# Side-chain swaps in a minibinder against a YbaK domain protein

The target is a bacterial YbaK/aminoacyl-tRNA synthetase-associated domain-containing protein.

Target sequence: MTTTHEKLLALLDQHQARYTLMEHAPTGKCEEVAAIRGTAIGQGAKALVCHVKGNGIRQHVLAVLPADQQADLTRVASAAGGTRASLASPAEVDKLTGCVFGAIPPFSFHPYLRLLVDPLLFERFDEIAFNAGLLEKSVILNTDDYRALCKAKILNIIQ

Starting binder sequence: MSKLEKIYSKIFDRVIEKLKEKGFDELIKFHEPDRSILIKLIKKGDYEEAKDIVEDVQKFLDTL

Structure prediction before any mutation:
């Protein structure tokens, strides 16, 4: 069974994306991992699995935003066409991503997990950083390559 | 706060407590919108939607 970490690296390699793979002590906390990586906190890509309901919508989204920002769940809900967004349960996160909290990369490999990305992620840094499906592995990825690959709805989902 | 509001709102207290126990304090803030919506729904008498929120939060708690 192919892990999310393996799927991520295969995707990046297949598209000849410009990235560095880094191993480190396990952490999913944005401030800790930024220090370990030697990156600005806002260079980090934070990924949250949300369940969106309302207006006949019942779907999951992966909301991706800079790690120095806070998600606006009302905006996440509206972005997906619903009225309410909540954090997905740990069981749903595992089923949809194969990852634990803090390890989720900003890509969806599940047909029922729709990707939303805040545009601020593309605007400040030439590289973004994120956990690569494991708490002890990070990817630092060229921002333009991420934008080309992510296949996301891009809109404001931060406070 | 009505008796029903207090009963349903207590599930959020349990979630917050368990998030703290597991070291996920940074996730606590994401449950406050659901608590606020729940209270508003109960005050409007929209009990089916209120129950849906409680069931979602219970599922989160049960699998945390």
């Amino acid at each position: 069974m192919t892990t999310t970490h393996e799927k991520l690296l295969a995707l990046l390699d297949q598209h000849q994306a410009r990235y560095t793979l880094m191993e480190h002590a396990p952490t999913g906390k944005c401030e800790e991992v930024a220090a370990i990586r030697g990156t600005a906190i806002g260079q980090g890509a934070k990924a949250l699995v949300c369940h969106v309901k309302g207006n006949g919508i019942r779907q999951h989204v992966l909301a991706v935003l800079p790690a120095d920002q806070q998600a606006d769940l009302t905006r996440v809900a509206s972005a997906a066409g619903g009225t309410r967004a909540s954090l997905a349960s740990p069981a749903e996160v595992d089923k949809l991503t194969g990852c634990v909290f803090g390890a989720i990369p900003p890509f969806s490999f599940h047909p029922y997990l729709r990707l939303l990305v805040d545009p601020l992620l593309f605007e400040r840094f030439d590289e973004i950083a994120f956990n690569a499906g494991l708490l002890e592995k990070s990817v630092i990825l060229n921002t333009d390559d991420y934008r080309a690959l992510c296949k996301a709805k891009i809109l404001n989902i931060i406070q | 706060m009505s008796k029903l509001e207090k009963i349903y709102s207590k599930i959020f207290d349990r979630v917050i407590e368990k998030l703290k126990e597991k070291g996920f304090d940074e996730l606590i803030k994401f449950h406050e919108p659901d608590r606020s919506i729940l209270i508003k729904l109960i005050k409007k008498g929209d009990y089916e939607e209120a129950k849906d929120i409680v069931e979602d939060v219970q599922k989160f708690l049960d699998t945390l």

All structures and outcomes below are computed predictions, and none has been checked by experiment.

1. The first variant changes binder isoleucine 37 to tyrosine and lysine 59 to asparagine. In the starting design, our reference, Ile37 rests against target Arg84, while Lys59 touches target Ser89 and forms a salt bridge with Glu92. Predicted affinity is essentially unchanged, so the reference stays. Tyr37 still meets Arg84, but Asn59 only grazes Ser89. The lost salt bridge may be worth little, unless the tyrosine compensates for it.

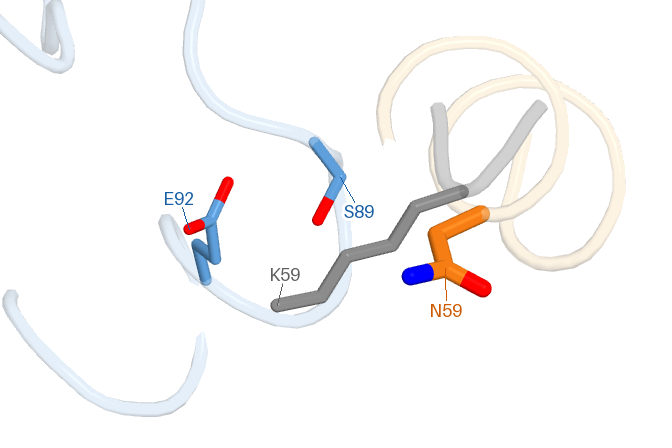
Lysine 59 to asparagine beside target Ser89 and Glu92, with the old side chain gray, the new one orange and target residues blue. Here and below, any dashes link polar atoms that lie close in one sampled model; the text goes by what most predictions agree on, which may be fewer bonds.

2. Binder aspartate 56, in helix 3, forms salt bridges with target Lys53 and Arg84. Swapping it to glycine makes predicted affinity much lower, and the model finds no reliable bound arrangement. Glycine removes a negative charge facing two positive side chains and tends to loosen a helix, and both effects probably matter.

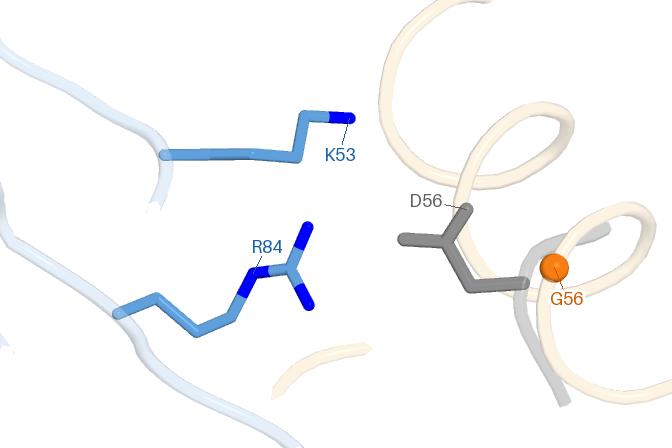
Aspartate 56 to glycine, with target Lys53 and Arg84.

3. The next swap is leucine 27 to lysine, in binder helix 2, where the leucine nestles against target Leu87 and Phe101. This variant is far inferior by the score and cannot be placed on the target with confidence. A likely cause is the cost of drawing a charged amino group out of water into a hydrophobic patch.

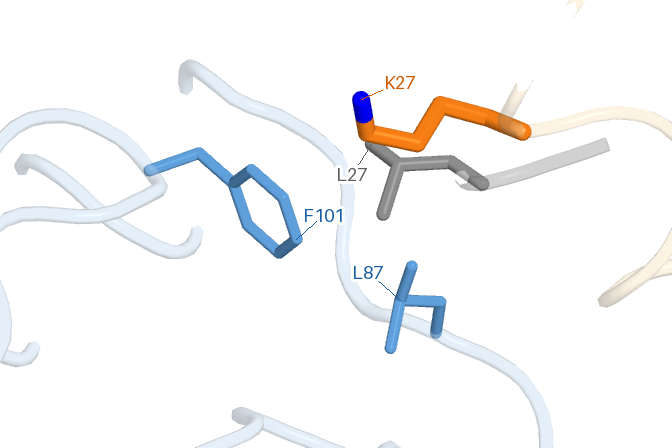
Leucine 27 to lysine, with target Leu87 and Phe101.

4. Binder isoleucine 53, which lies against target Arg84, changes to asparagine. Predicted affinity is sharply lower, and the binding geometry becomes uncertain. Arginine has a hydrocarbon stem as well as a charged tip, and a small polar residue probably covers it poorly. The binder's own packing may also suffer.

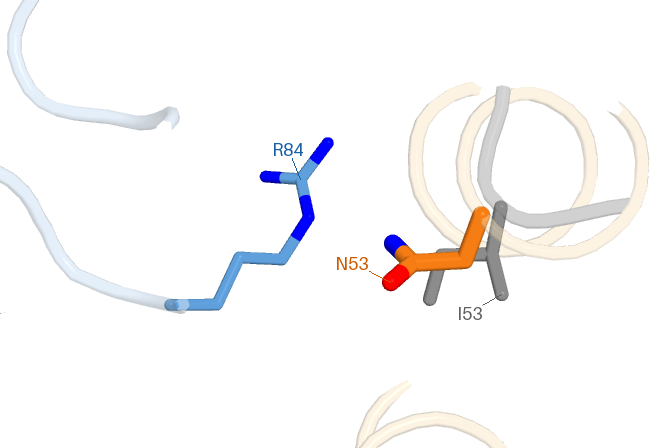
Isoleucine 53 to asparagine, with target Arg84.

5. This variant changes aspartate 56 to proline, replacing the binder's partner for target Lys53 and Arg84. By the score it is greatly inferior, and no dependable complex emerges. Like glycine, proline lacks the charge and suits the middle of a helix badly, so the two variants cannot separate lost salt bridges from a disturbed backbone.

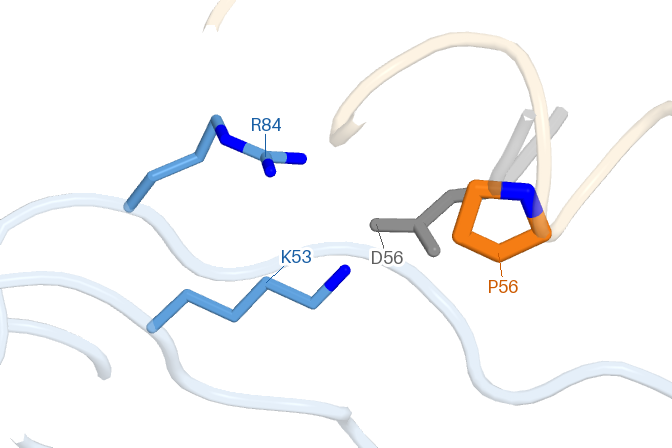
Aspartate 56 to proline, laid onto the earlier design's pose, with target Lys53 and Arg84.

6. Two binder acids change together: aspartate 34 to tyrosine and aspartate 52 to asparagine. Asp34 hydrogen-bonds to target Ser86, and Asp52 pairs with target Lys53 and Arg84. The result is a much lower predicted affinity, with no trustworthy placement. The tyrosine ring may crowd the target's strand, or removing two negative charges may be too costly; neither swap can be blamed alone.

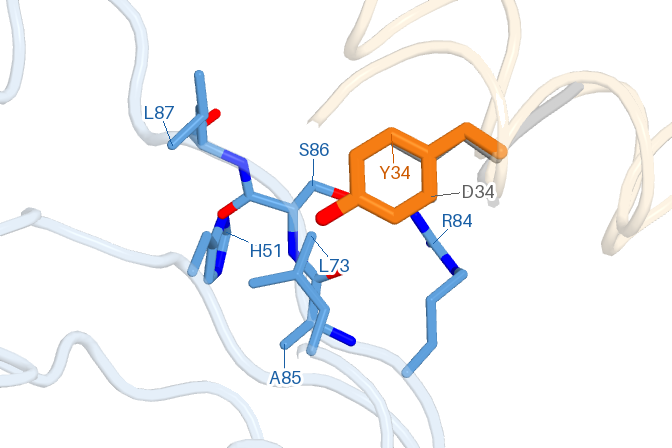
Aspartate 34 to tyrosine, laid onto the earlier design's pose, with target residues including Arg84, Ala85 and Ser86.

7. Here isoleucine 37 goes to tyrosine and isoleucine 53 to tryptophan. Both binder isoleucines contact target Arg84. The pair proves far inferior by the score, and the model cannot settle on a complex. Since Tyr37 was tolerated in variant 1, suspicion falls on the bulky tryptophan, although two large rings may simply be too much together.

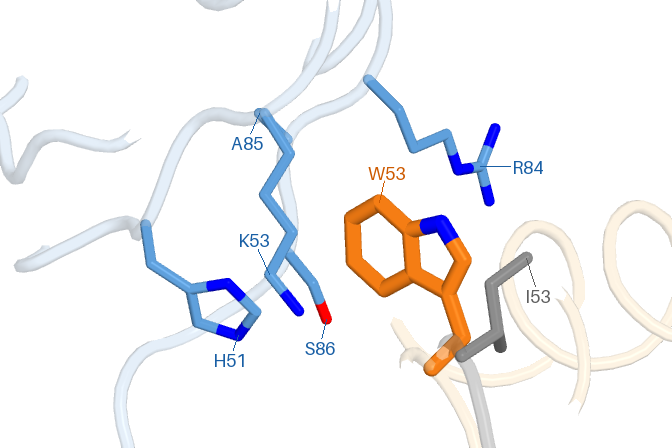
Isoleucine 53 to tryptophan, with target residues including His51, Lys53 and Arg84.

8. The swaps are aspartate 52 to glutamate and lysine 59 to proline. Binder Asp52 bridges to target Lys53 and Arg84, and Lys59 meets target Ser89 and Glu92. Predicted affinity ends up far lower, without a credible bound structure. Glutamate preserves the charge, whereas proline removes a backbone hydrogen bond within helix 3, making it the likelier cause.

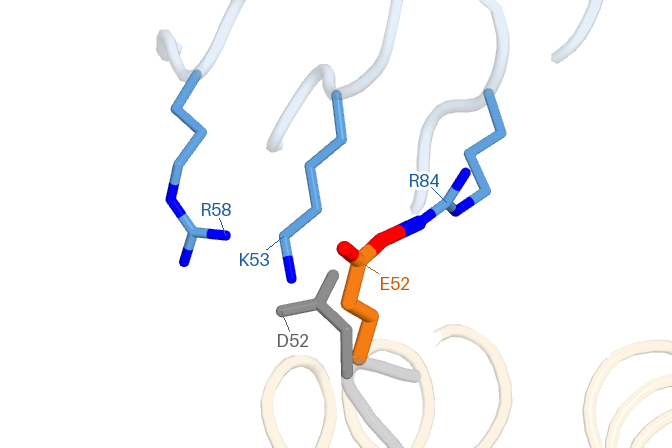
Aspartate 52 to glutamate, with target Lys53, Arg58 and Arg84.

9. Now phenylalanine 30 changes to tyrosine and lysine 59 to glutamate. Binder Phe30 sits among target Leu48, Ala71, Leu73 and Leu87, while Lys59 touches Ser89 and pairs with Glu92. Predicted affinity is much higher, and this variant becomes the reference. Tyr30 keeps the ring's contacts and adds a hydrogen bond to the backbone of target Ala71. Glu59 still touches Ser89 but puts a like charge near Glu92. The new hydrogen bond is the more plausible source of the gain, though it is not tested alone.

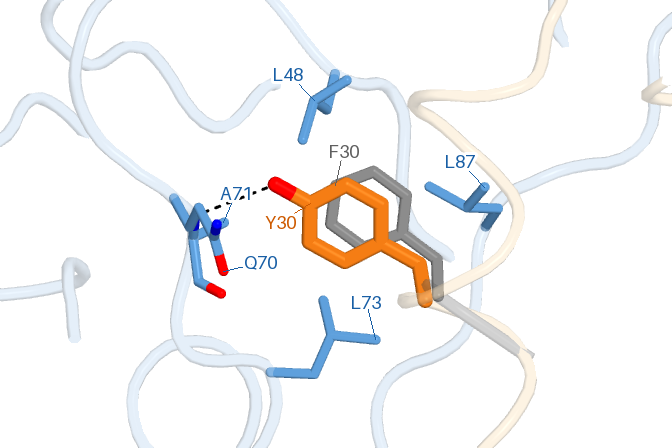
Phenylalanine 30 to tyrosine, with target Leu48, Gln70, Ala71, Leu73 and Leu87.

10. Binder isoleucine 37, lying against target Arg84, is swapped to leucine. The variant is superior by the score and takes over as the reference, carrying Tyr30 and Glu59 with it. Leu37 only brushes Arg84, so the contacts do not explain the gain. Leucine's greater preference for helices may contribute.

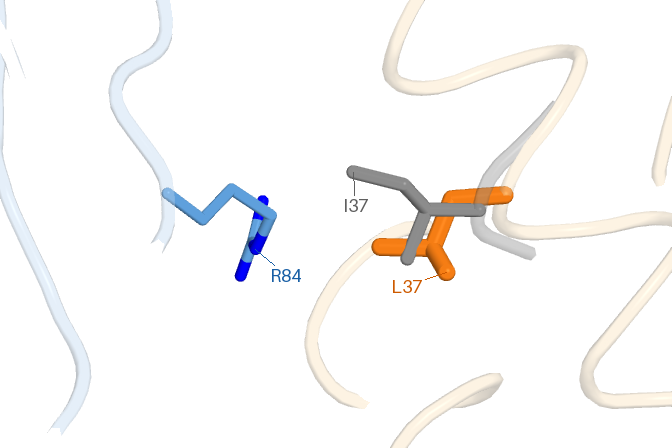
Isoleucine 37 to leucine, with target Arg84.

11. At the binder's C terminus, leucine 64 changes to asparagine. In the reference, this leucine covers target Pro90 and Phe101. A much lower predicted affinity follows. Asn64 hardly reaches Pro90, and binder Phe60 loses contact with target Leu87, which binder His31 now touches. The terminal leucine appears to close off the hydrophobic patch and help seat helix 3.

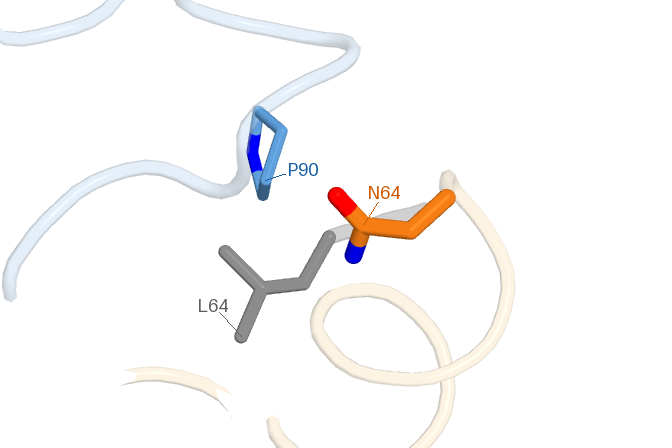
Leucine 64 to asparagine beside target Pro90, with the old binder laid onto the new pose.

12. This variant takes aspartate 52 to phenylalanine and aspartate 56 to glutamate. Both binder aspartates pair with target Lys53 and Arg84, and Asp56 also touches target His51. It is inferior by the score. Phe52 finds no lasting partner, while Glu56 keeps both salt bridges but loses His51. Binder Leu37 settles against Arg84. The decline could reflect the missing charge at 52, a poorer fit at 56, or both.

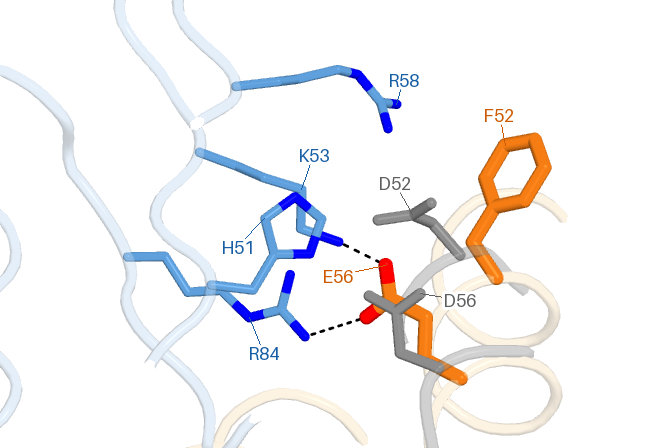
Aspartate 56 to glutamate and aspartate 52 to phenylalanine, with target His51, Lys53, Arg58 and Arg84.

13. Next come phenylalanine 24 to leucine and aspartate 52 to serine. Binder Phe24 touches target Phe101 from a loop, and Asp52 bridges to target Lys53 and Arg84. Predicted affinity holds about level, and the reference is kept. Leu24 maintains the hydrophobic contact, while Ser52 only skims Lys53. The charge at 52 thus seems dispensable while Asp56 remains, which points toward the accompanying swaps in variants 6, 8 and 12.

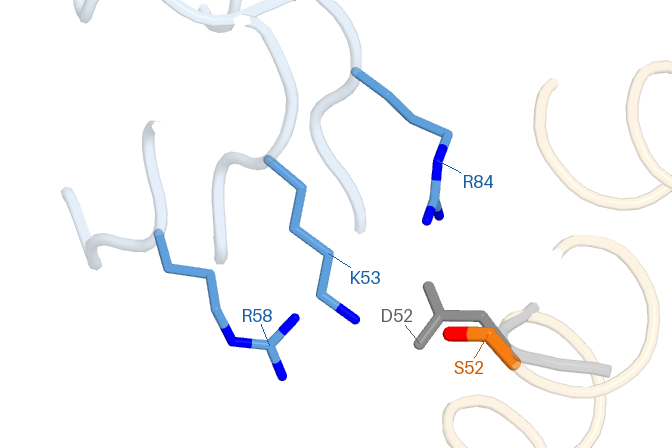
Aspartate 52 to serine, with target Lys53, Arg58 and Arg84.

14. Binder phenylalanine 24 changes to tyrosine, and tyrosine 30 to threonine. Phe24 touches target Phe101; Tyr30 fills the pocket of Leu48, Ala71, Leu73 and Leu87 and bonds to the Ala71 backbone. The score marks this variant as far inferior. Tyr24 still meets Phe101, but Thr30 reaches only Leu73 and Leu87 and loses the hydrogen bond. Elsewhere, binder Asp34 gives up a salt bridge to Arg84, while His31 and Leu37 gain contacts. The underfilled pocket is the most likely explanation.

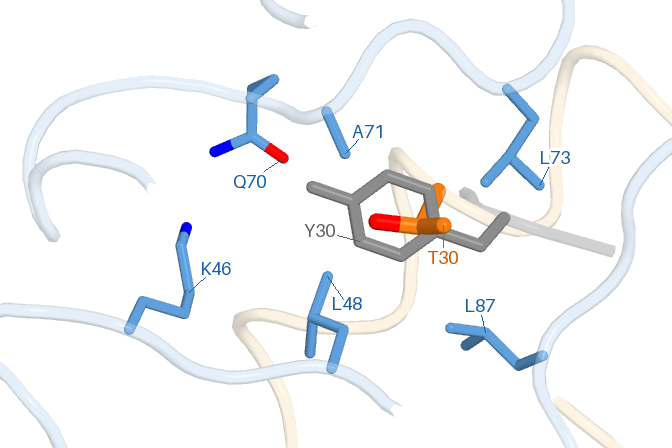
Tyrosine 30 to threonine, with target residues including Leu48, Ala71, Leu73 and Leu87.

15. Two swaps fall in binder helix 2: lysine 29 to proline and proline 33 to histidine. Lys29 touches target Gln70, and Pro33 has no consistent target contact. Predicted affinity is higher, making this the new reference. Pro29 keeps the Gln70 contact, Tyr30 joins it there, and His33 reaches target Leu73. At target Arg84, binder Leu37 packs more closely and Glu49 forms a salt bridge as Asp34 loses one. The added contacts may help, as may having the proline nearer the helix start, but the two swaps cannot be credited separately.

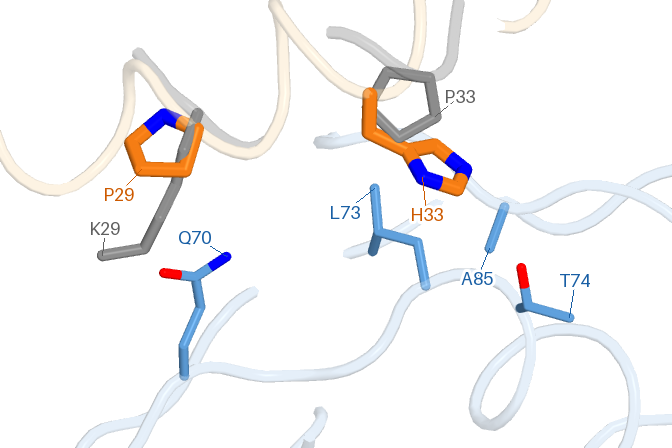
Proline 33 to histidine and lysine 29 to proline, with target Gln70, Leu73, Thr74 and Ala85.

16. Binder leucine 27, in contact with target Leu87 and Phe101, becomes tyrosine. The score shows no clear difference, so the leucine stays. Tyr27 keeps both contacts and adds target Leu48, but binder Glu26 loses its salt bridge to target Lys46, and these changes may cancel. Taken with variant 3, this suggests that the site accepts a larger hydrophobic side chain more readily than a positive charge.

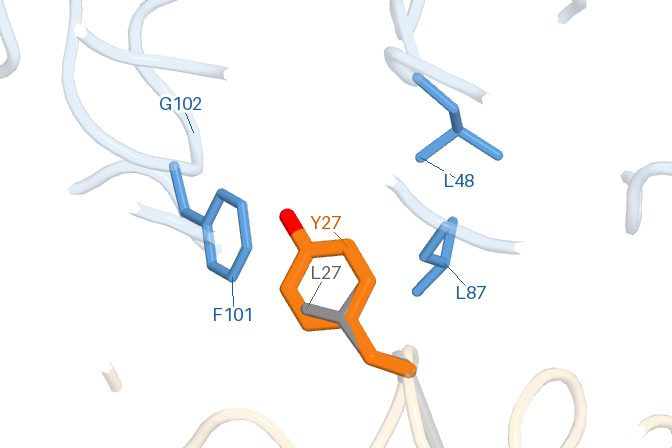
Leucine 27 to tyrosine, with target Leu48, Leu87, Phe101 and Gly102.

17. The swaps here are aspartate 34 to serine and leucine 41 to alanine. Binder Asp34 hydrogen-bonds to target Ser86, while Leu41 makes no regular contact with the target. Predicted affinity barely moves, and neither swap is adopted. Ser34 only just reaches Ser86, and Ala41 stays clear of the target. The hydrogen bond seems to add little, so bulk is a better explanation than its loss for any harm done by Tyr34 in variant 6.

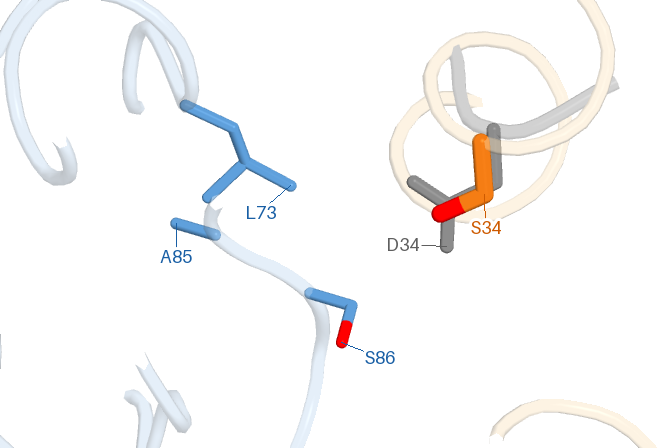
Aspartate 34 to serine, with target Leu73, Ala85 and Ser86.

18. Binder glutamate 59 changes to phenylalanine. The glutamate touches and hydrogen-bonds to target Ser89, close to the like-charged Glu92. Variant and reference are comparable by the score, so the reference stands. Phe59 lies against Ser89 and Ala91, trading away both the hydrogen bond and the repulsion. This position appears to tolerate very different side chains, provided the helix is preserved.

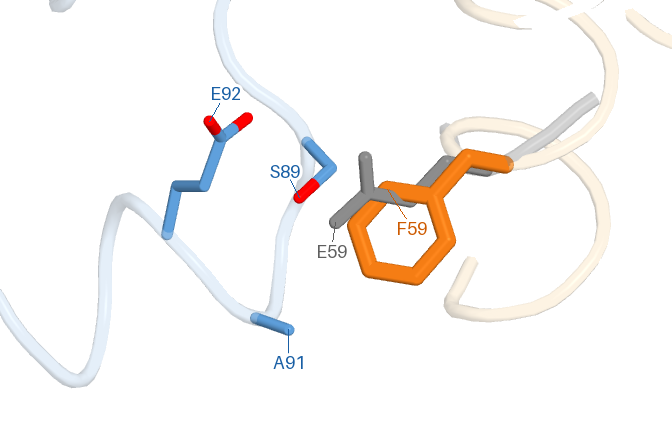
Glutamate 59 to phenylalanine, with target Ser89, Ala91 and Glu92.

The best design overall is variant 15, which carries Pro29, Tyr30, His33, Leu37 and Glu59. Its predicted affinity is much higher than that of the starting binder, and its interface is modelled with confidence.

Final binder sequence: MSKLEKIYSKIFDRVIEKLKEKGFDELIPYHEHDRSLLIKLIKKGDYEEAKDIVEDVQEFLDTL

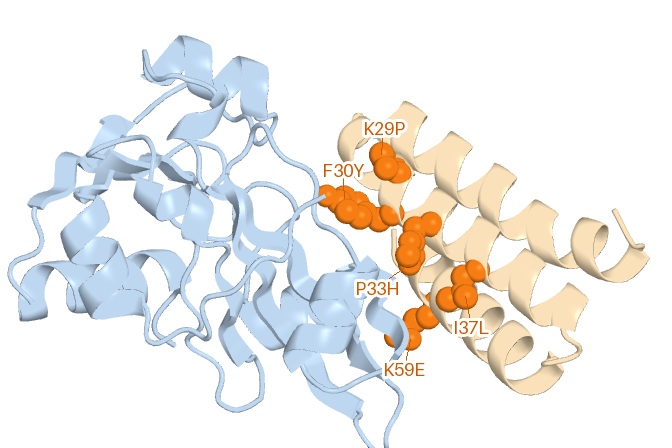
The final complex, with the target pale blue, the binder pale orange and side chains that differ from the start as orange spheres.

Against this target, the predictions favor an aromatic ring at binder position 30, ideally a tyrosine that fills the pocket of target Leu48, Leu73 and Leu87 and hydrogen-bonds to the Ala71 backbone. They favor hydrophobic cover over target Leu87, Pro90 and Phe101, supplied by binder positions 24, 27 and 64, along with the untested Phe60. Facing target Lys53 and Arg84, they favor an aspartate at binder position 56, with medium-sized aliphatic residues nearby: isoleucine at 53 and leucine at 37. Binder Pro29 and His33 are favored as a pair beside target Gln70 and Leu73.

Binder positions 34 and 52 appear to accept serine, and 59 is broadly tolerant, so a drawn salt bridge or hydrogen bond need not be essential. The predictions argue against lysine at 27, asparagine at 53 or 64, and glycine or proline at 56. Less certainly, because these swaps came in pairs, they also disfavor a small residue at 30, bulky rings at 34 or 53, and proline at 59.